# Fitting a nanobody to an envelope stress response protein

The starting design is a nanobody that sets all three CDR loops against an Asp23/Gls24 family envelope stress response protein from Chloroflexota. The loops meet an acidic helix, with CDR2 also reaching a strand and CDR3 the target's N-terminus.

Target: MAEYYFERECRTPYSEAYNIYEEDASVGRLDLHFTPNMVHATLCVAESLTRESIEEIIQAIDDEILDAVGIPQDELIVHVYQGRDAGLYSNDRFEEDEVEVEDEDDDEDA

Starting nanobody: EVQLLESGGGLVQPGGSLRLSCAASGRTSSLKYVGWFRQAPGKGREFVATIYLRFGFTYYGDSVKGRFTISRDNSKNTAYLQMNSLRAEDTAVYYCAAKVRRLTDYDDPERYDYWGQGTQVTVSS

This is the structural model for those sequences.
């Protein structure tokens, strides 16, 4: 089975959001909501992932995230969406870096 | 601590069927997988099948795909191995094994935390 890495983006007292990687390649995202009775998960994965890979990711969520949180949950619901990343929209996340207003001329080449 | 008890082994003719059971007791809520390995005389333990208990995902050894079916009943803390189309080569002691963490090498017996005592399956005419 493949190894998956979960990079936490944010955490609240009752929710977490993660990016999911397989060997440095982004393969999906995970949003978790912790309720008194269960954990509700939304799992979004890349179009290229097989059903077997999705099942492996679900198993990794159970082992690496839910066990580590220490919440005594008997139920886990995972709603899976598979598709393309249509983009990230944010007021500040795609700010232009400072532009080096430099040409690529090499007129000083000697 | 978890105890595993296999049952359902016996003598069967080639082409016949058997159903093995593995009853788990003790701290069973920590288990993530229950599976089966088998050992013929003079051989190492061969992976047969394993099931991920929460969602019922199943994995099979190449030699048993299409003939064996693993299942579980979480309310009884019991896993089952339905063995169909049995062959002489299936003769072995069948061991139930359980794991409390995700398996990356589900066919490696060294990765399993708990083991049953084994039940003999003999396929002979």
């Amino acid at each position: 089975m493949a190894e998956y890495y979960f990079e936490r983006e944010c955490r609240t007292p009752y929710s977490e959001a993660y990016n999911i990687y397989e060997e440095d390649a982004s393969v999906g995202r995970l949003d978790l909501h912790f309720t008194p009775n269960m954990v509700h998960a939304t799992l979004c994965v890349a179009e290229s992932l097989t059903r077997e890979s999705i099942e492996e990711i679900i198993q990794a969520i159970d082992d690496e995230i839910l066990d580590a949180v220490g919440i005594p949950q008997d139920e886990l619901i995972v709603h899976v969406y598979q598709g393309r990343d249509a983009g990230l929209y944010s007021n500040d996340r795609f700010e232009e870096d400072e532009v080096e207003v430099e040409d690529e001329d090499d007129d000083e080449d000697a | 601590e978890v105890q595993l008890l296999e049952s359902g082994g016996g003598l069967v003719q080639p082409g016949g069927s058997l159903r093995l059971s593995c009853a788990a007791s003790g701290r069973t809520s920590s288990l993530k997988y229950v599976g089966w390995f088998r050992q013929a005389p003079g051989k190492g333990r061969e992976f047969v099948a394993t099931i991920y208990l929460r969602f019922g995902f199943t994995y099979y050894g190449d030699s048993v795909k299409g003939r064996f079916t693993i299942s579980r009943d979480n309310s009884k803390n019991t896993a089952y191995l339905q063995m169909n189309s049995l062959r002489a080569e299936d003769t072995a002691v069948y061991y139930c094994a359980a794991k409390v963490r995700r398996l990356t090498d589900y066919d490696d017996p060294e990765r399993y935390d708990y083991w049953g005592q084994g039940t003999q399956v003999t396929v002979s005419s």

All structures and changes in binding here are computed, not measured. Numbering runs sequentially along each chain. Swaps are always in the nanobody, and each variant is built from and compared with the incumbent, the best design so far.

## CDR3 and the target's N-terminus

Q: Tyr33 hydrogen-bonds to target Gln59, Thr104 pairs backbones with target Met1, and Glu110 has no steady contact. What does Y33F+T104Y+E110D do?

A: Predicted affinity falls. Phe33 only rests against Gln59, Tyr104 touches Met1 and hydrogen-bonds to target Glu3, and binder Arg102 loses its bond to target Ala2. No single swap can be blamed.

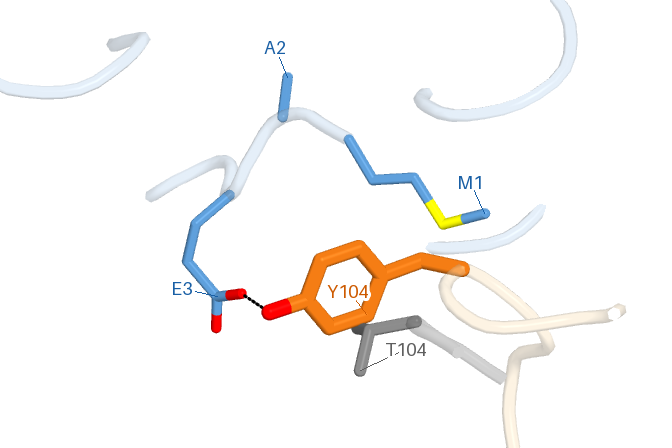
T104Y, with the old side chain gray, the new one orange, and target Met1, Ala2 and Glu3 blue. The close-ups each come from a single predicted structure, whose polar contacts are dashed; a bond that most other predictions lack is treated as absent in the text.

Q: Thr104 still pairs with target Met1, and Asp107 has no steady partner. How does T104Y+D107G fare?

A: Predicted affinity rises, and this becomes the incumbent. Tyr104 lies against target Glu3, and binder Arg101 reaches target Asp63. The ring may add surface, or glycine may let the loop resettle.

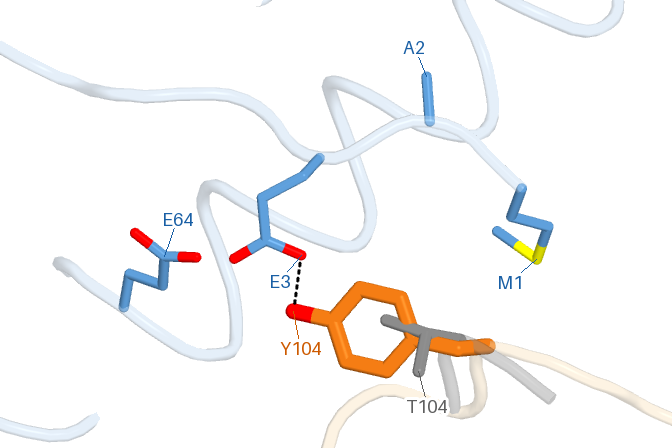
T104Y beside target Met1, Ala2, Glu3 and Glu64.

## The acidic helix and its surroundings

Q: Ser29 makes no lasting contact, while Lys32 forms salt bridges with target Asp62, Asp63 and Asp67. What follows from S29T+K32S?

A: Binding becomes far less likely, by the model, which finds no reliable pose. Removing a positive charge from that acidic cluster is the probable cause.

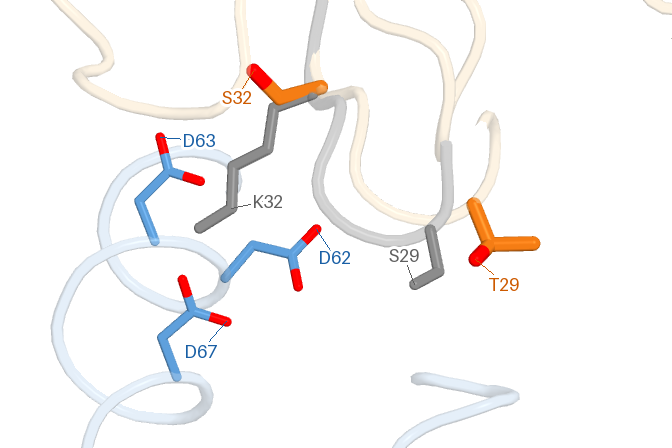
S29T+K32S with target Asp62, Asp63 and Asp67.

Q: Phe57 covers target Glu55, Ile58 and Gln59, and Arg102 hydrogen-bonds to target Ala2 and Asp63. What about F57L+R102K?

A: Predicted affinity falls sharply, and the placement is uncertain. Hydrophobicity and charge are preserved, so the flat shape of the ring or the guanidinium group may matter.

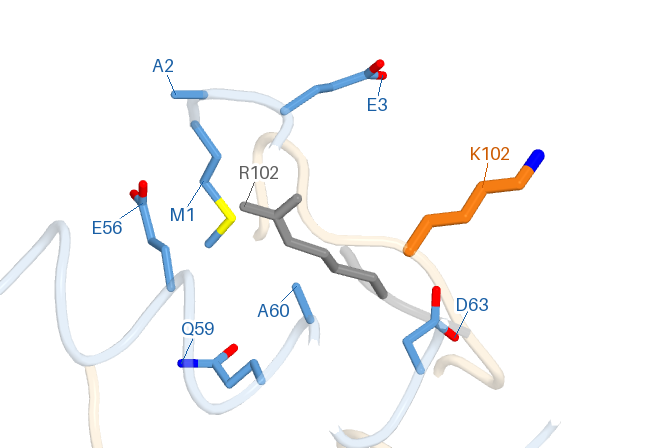
R102K amid target Ala2, Glu56, Gln59, Ala60 and Asp63.

Q: Leu103 grazes target Met1, while Val34 and Arg111 have no steady partners. What comes of V34T+L103P+R111E?

A: The model rates binding more likely, and all three swaps carry forward. Pro103 settles against Met1, as do binder Tyr59 and Arg102, and Arg102 gains a salt bridge to target Glu56. Proline may stiffen the loop usefully, though its effect is not isolated.

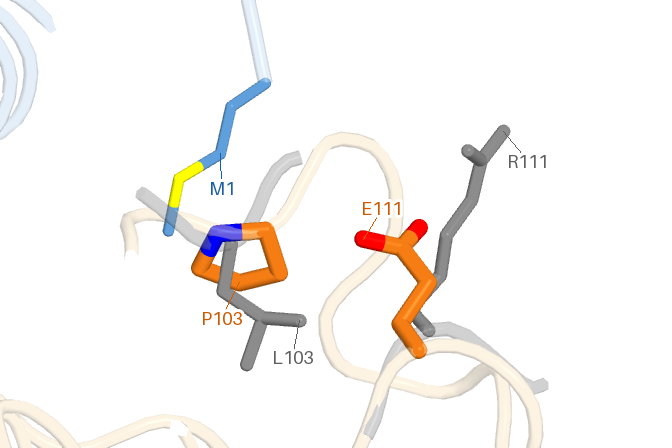
L103P+R111E with target Met1.

Q: Tyr33 bonds to target Gln59, Arg102 links the target's N-terminus and helix, and Tyr106 touches target Met1. How does Y33R+R102F+Y106F compare?

A: Predicted affinity falls steeply. Arg33 keeps the Gln59 bond, but Phe102 loses the polar links to target Ala2 and Glu56, and Phe106 leaves Met1. A loosened CDR3 may contribute.

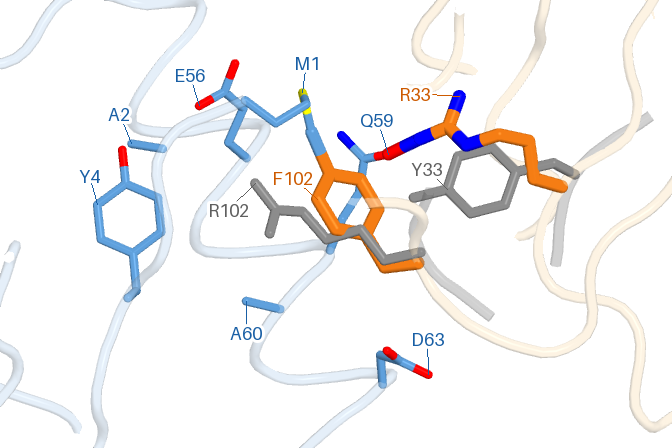
Y33R+R102F near target Met1, Ala2, Glu56, Gln59 and Asp63.

## CDR2 between helix and strand

Q: Tyr52 hydrogen-bonds to target Asp62, Phe55 nestles against target Ile58, Leu76 and Val78, and Tyr59 contacts target Met1 and Gln59. What happens with Y52D+F55R+Y59L?

A: The variant is far less likely to bind, by the model, and has no dependable pose. Plausibly, Asp52 repels Asp62 and Arg55 suits the hydrophobic patch poorly.

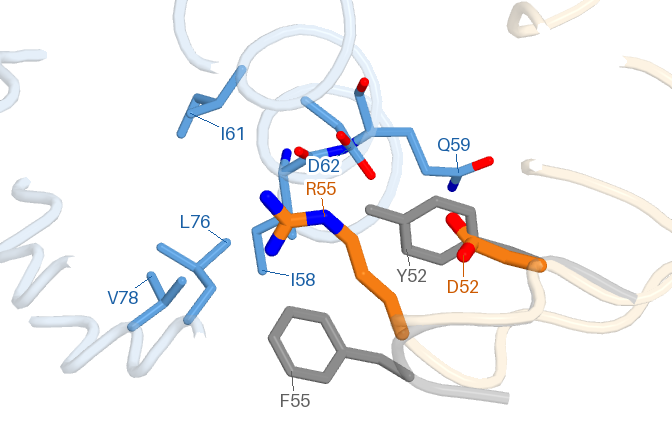
Y52D+F55R overlaid on the incumbent's pose, with target Ile58, Asp62, Leu76 and Val78.

Q: Tyr52 and Phe57 both lean on target Gln59. Where does Y52R+F57D lead?

A: It brings a large fall in predicted affinity, with no settled placement. Asp57 would trade a packing ring for negative charge near target Glu55, which may contribute.

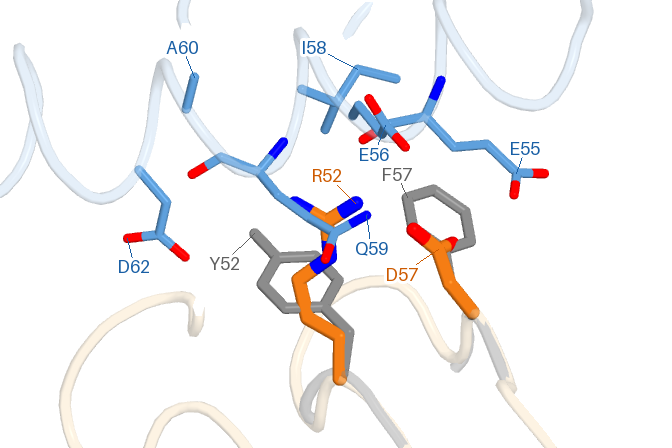
Y52R+F57D overlaid on the incumbent's pose, with target Glu55, Ile58, Gln59 and Asp62.

Q: Tyr52 bonds to target Asp62, and Phe55 spans the hydrophobic patch. What does Y52R+F55I change?

A: Predicted affinity falls a long way, although Arg52 forms salt bridges with target Asp62 and Asp63. Binder Lys32 loses its Asp63 bridge, and Ile55 misses target Val78. The new arginine may compete for acids already engaged.

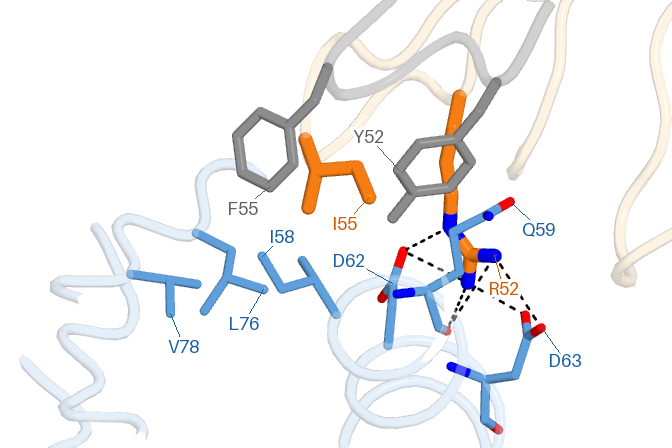
Y52R+F55I beside target Ile58, Asp62, Asp63, Leu76 and Val78.

Q: Tyr33 and Tyr52 hydrogen-bond to target Gln59 and Asp62, respectively. How does Y33N+Y52L do?

A: Binding is much less likely, by the model, and no clear pose emerges. Both rings disappear and leucine's side chain cannot hydrogen-bond, which probably weakens the hold on the helix.

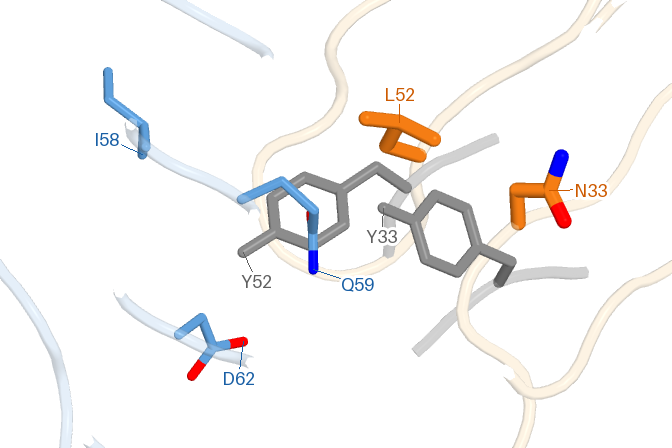
Y33N+Y52L with target Ile58, Gln59 and Asp62.

Q: Tyr52 and Arg54 share target Asp62, and Arg54 also bonds to the backbone of target Asp74. What about Y52L+R54H?

A: Predicted affinity falls heavily, leaving the arrangement unresolved. Histidine is shorter than arginine and mostly neutral, so both links to Asp62 may be lost.

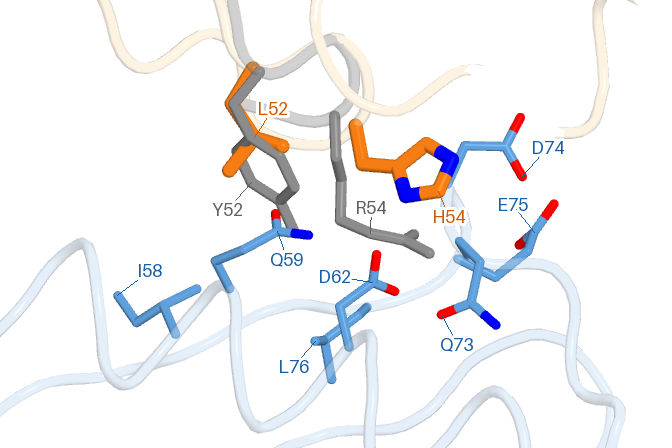
Y52L+R54H near target Gln59, Asp62, Asp74 and Leu76.

Q: Tyr33 and Phe57 touch target Gln59, while Arg54 ties target Asp62 to Asp74. What results from Y33S+R54Q+F57L?

A: The model finds binding far less likely and cannot place the nanobody reliably. The smaller side chains presumably give up both packing and charge pairing.

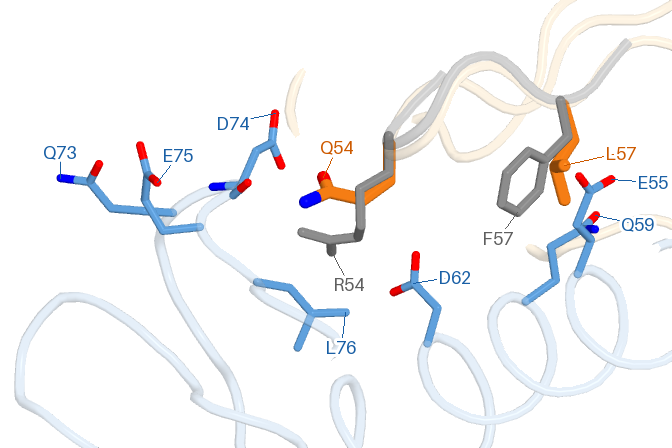
R54Q+F57L overlaid on the incumbent's pose, with target Glu55, Gln59, Asp62 and Asp74.

## Around target Gln59

Q: Tyr33, Tyr52 and Tyr59 all contact target Gln59. How does Y33E+Y52Q+Y59M fare?

A: Predicted affinity falls markedly, without a trustworthy pose. Flexible chains may fit Gln59 less well than rings, and Glu33 adds negative charge near an acidic surface.

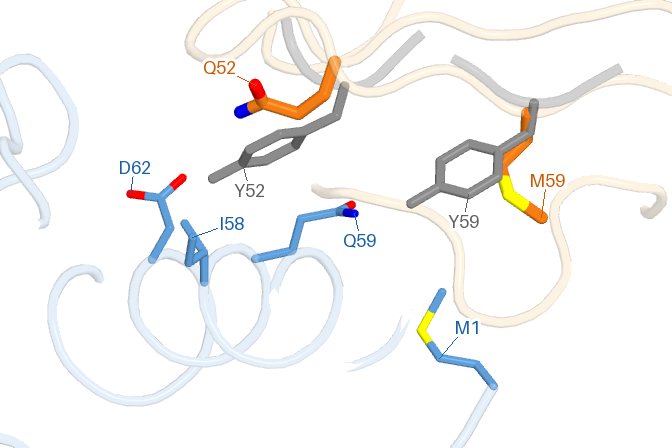
Y52Q+Y59M with target Met1, Ile58, Gln59 and Asp62.

Q: Ser30 and Thr58 lack steady contacts, and Tyr33 bonds to target Gln59. What does S30I+Y33F+T58A do?

A: Predicted affinity is about level, so the incumbent stays. Phe33 keeps the packing without the hydrogen bond, while binder Tyr106 gains a bond to Gln59. The hydroxyl at position 33 seems dispensable in this setting.

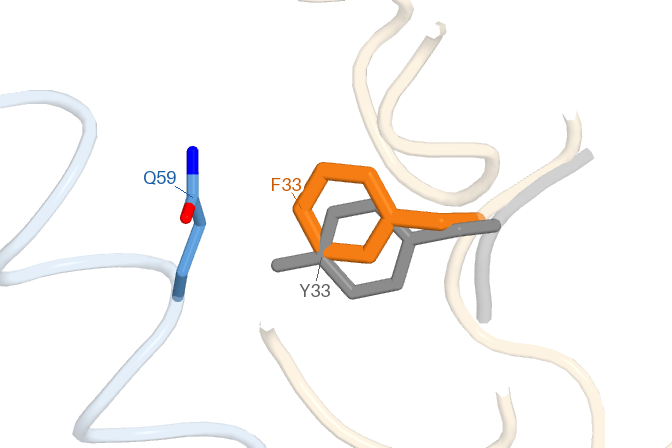
Y33F beside target Gln59.

Q: Tyr33 holds target Gln59, Arg101 meets target Asp63 and Asp67, and Tyr104 now pairs backbones with target Met1. What follows from Y33R+R101K+Y104T?

A: Binding is far less likely, by the model. Arg33 adds a salt bridge to Asp63, but Lys101 and Thr104 only brush their partners. The CDR3 losses may outweigh that gain.

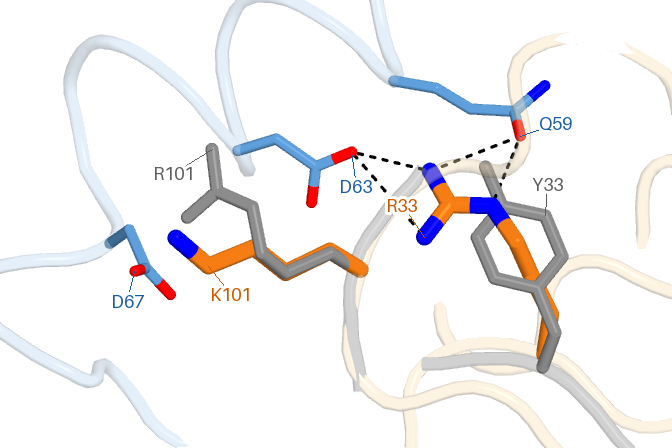
Y33R+R101K with target Gln59, Asp63 and Asp67.

Q: Lys32 bridges target Asp62, Asp63 and Asp67, while Arg102 joins target Glu56 to the N-terminus. How does K32R+R102K compare?

A: Predicted affinity falls sharply. Arg32 retains only Asp62, and Lys102 keeps Glu56 but releases target Met1 and Ala2. With charge unchanged, side-chain geometry is the likely explanation.

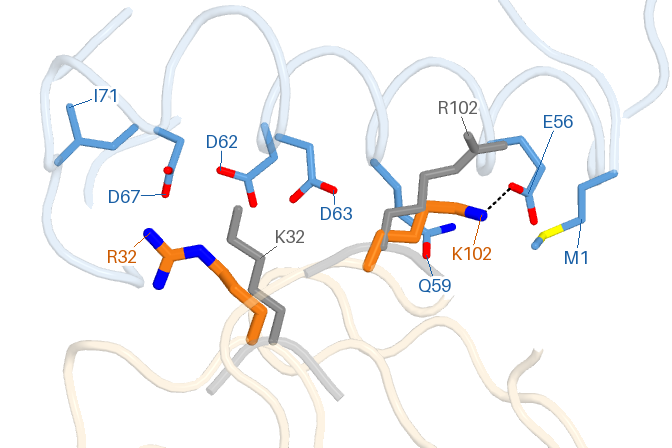
K32R+R102K near target Met1, Glu56, Asp62, Asp63 and Asp67.

Q: Tyr33 bonds to target Gln59, and Tyr52 and Arg54 engage target Asp62. What happens with Y33L+Y52S+R54Y?

A: By the model, binding becomes much less likely, with no convincing pose. Serine probably cannot reach Asp62, and Tyr54 has no charge to pair with it.

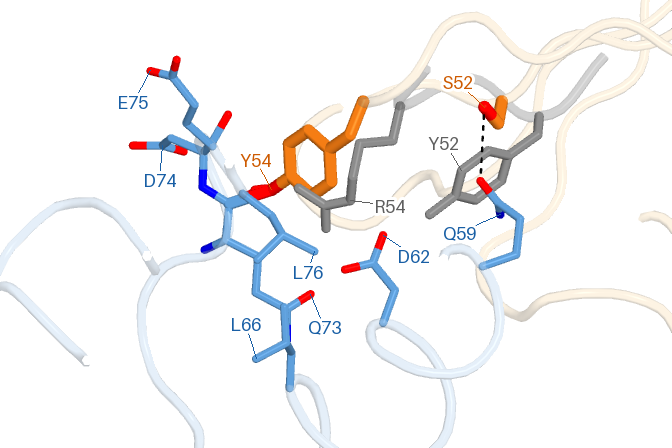
Y52S+R54Y with target Gln59, Asp62, Asp74 and Leu76.

Q: Phe57 lies across target Glu55, Ile58 and Gln59, and Tyr59 contacts target Met1 and Gln59. Where does F57I+Y59L lead?

A: Predicted affinity falls. Ile57 misses Ile58, Leu59 has no lasting contact, and binder Arg102 loses its bridge to target Glu56. The aliphatic chains appear to lack the rings' reach.

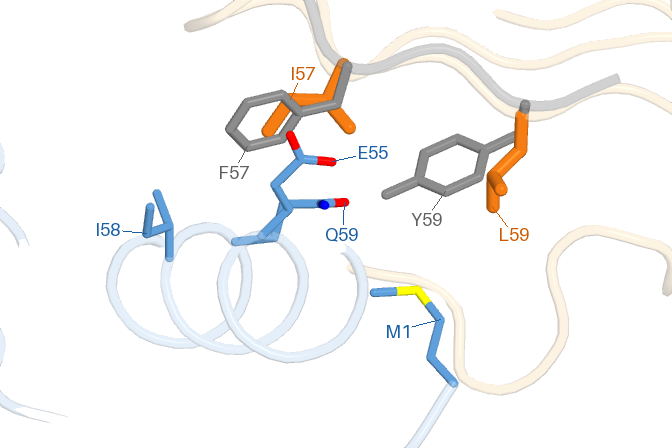
F57I+Y59L beside target Met1, Glu55, Ile58 and Gln59.

## The whole interface

The best design carries V34T+L103P+T104Y+D107G+R111E. Its predicted affinity is far above the starting design's, and its interface is modelled with confidence.

Final nanobody: EVQLLESGGGLVQPGGSLRLSCAASGRTSSLKYTGWFRQAPGKGREFVATIYLRFGFTYYGDSVKGRFTISRDNSKNTAYLQMNSLRAEDTAVYYCAAKVRRPYDYGDPEEYDYWGQGTQVTVSS

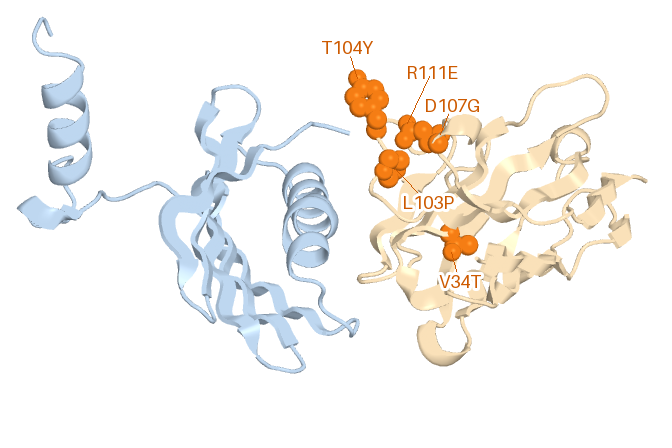
The final complex, with the target pale blue, the nanobody pale orange and side chains that differ from the start as orange spheres.

The predictions favor precisely placed positive charges against this target's acids: Lys32 at Asp62, Asp63 and Asp67, Arg54 at Asp62, Arg101 at Asp67, and Arg102 at Glu56. They also favor aromatic rings at binder positions 33, 52, 57 and 59 around target Gln59, with Tyr52 bonding to Asp62 and Phe55 covering target Ile58, Leu76 and Val78. In CDR3, Pro103, Tyr104 and Tyr106 hold target Met1.

Both predicted gains leave the core side chains intact and include CDR3 swaps beside the target's N-terminus. The predictions disfavor replacing the rings with smaller or charged groups and treating lysine and arginine as interchangeable. Because every variant combines swaps, these preferences are inferences from the overall pattern.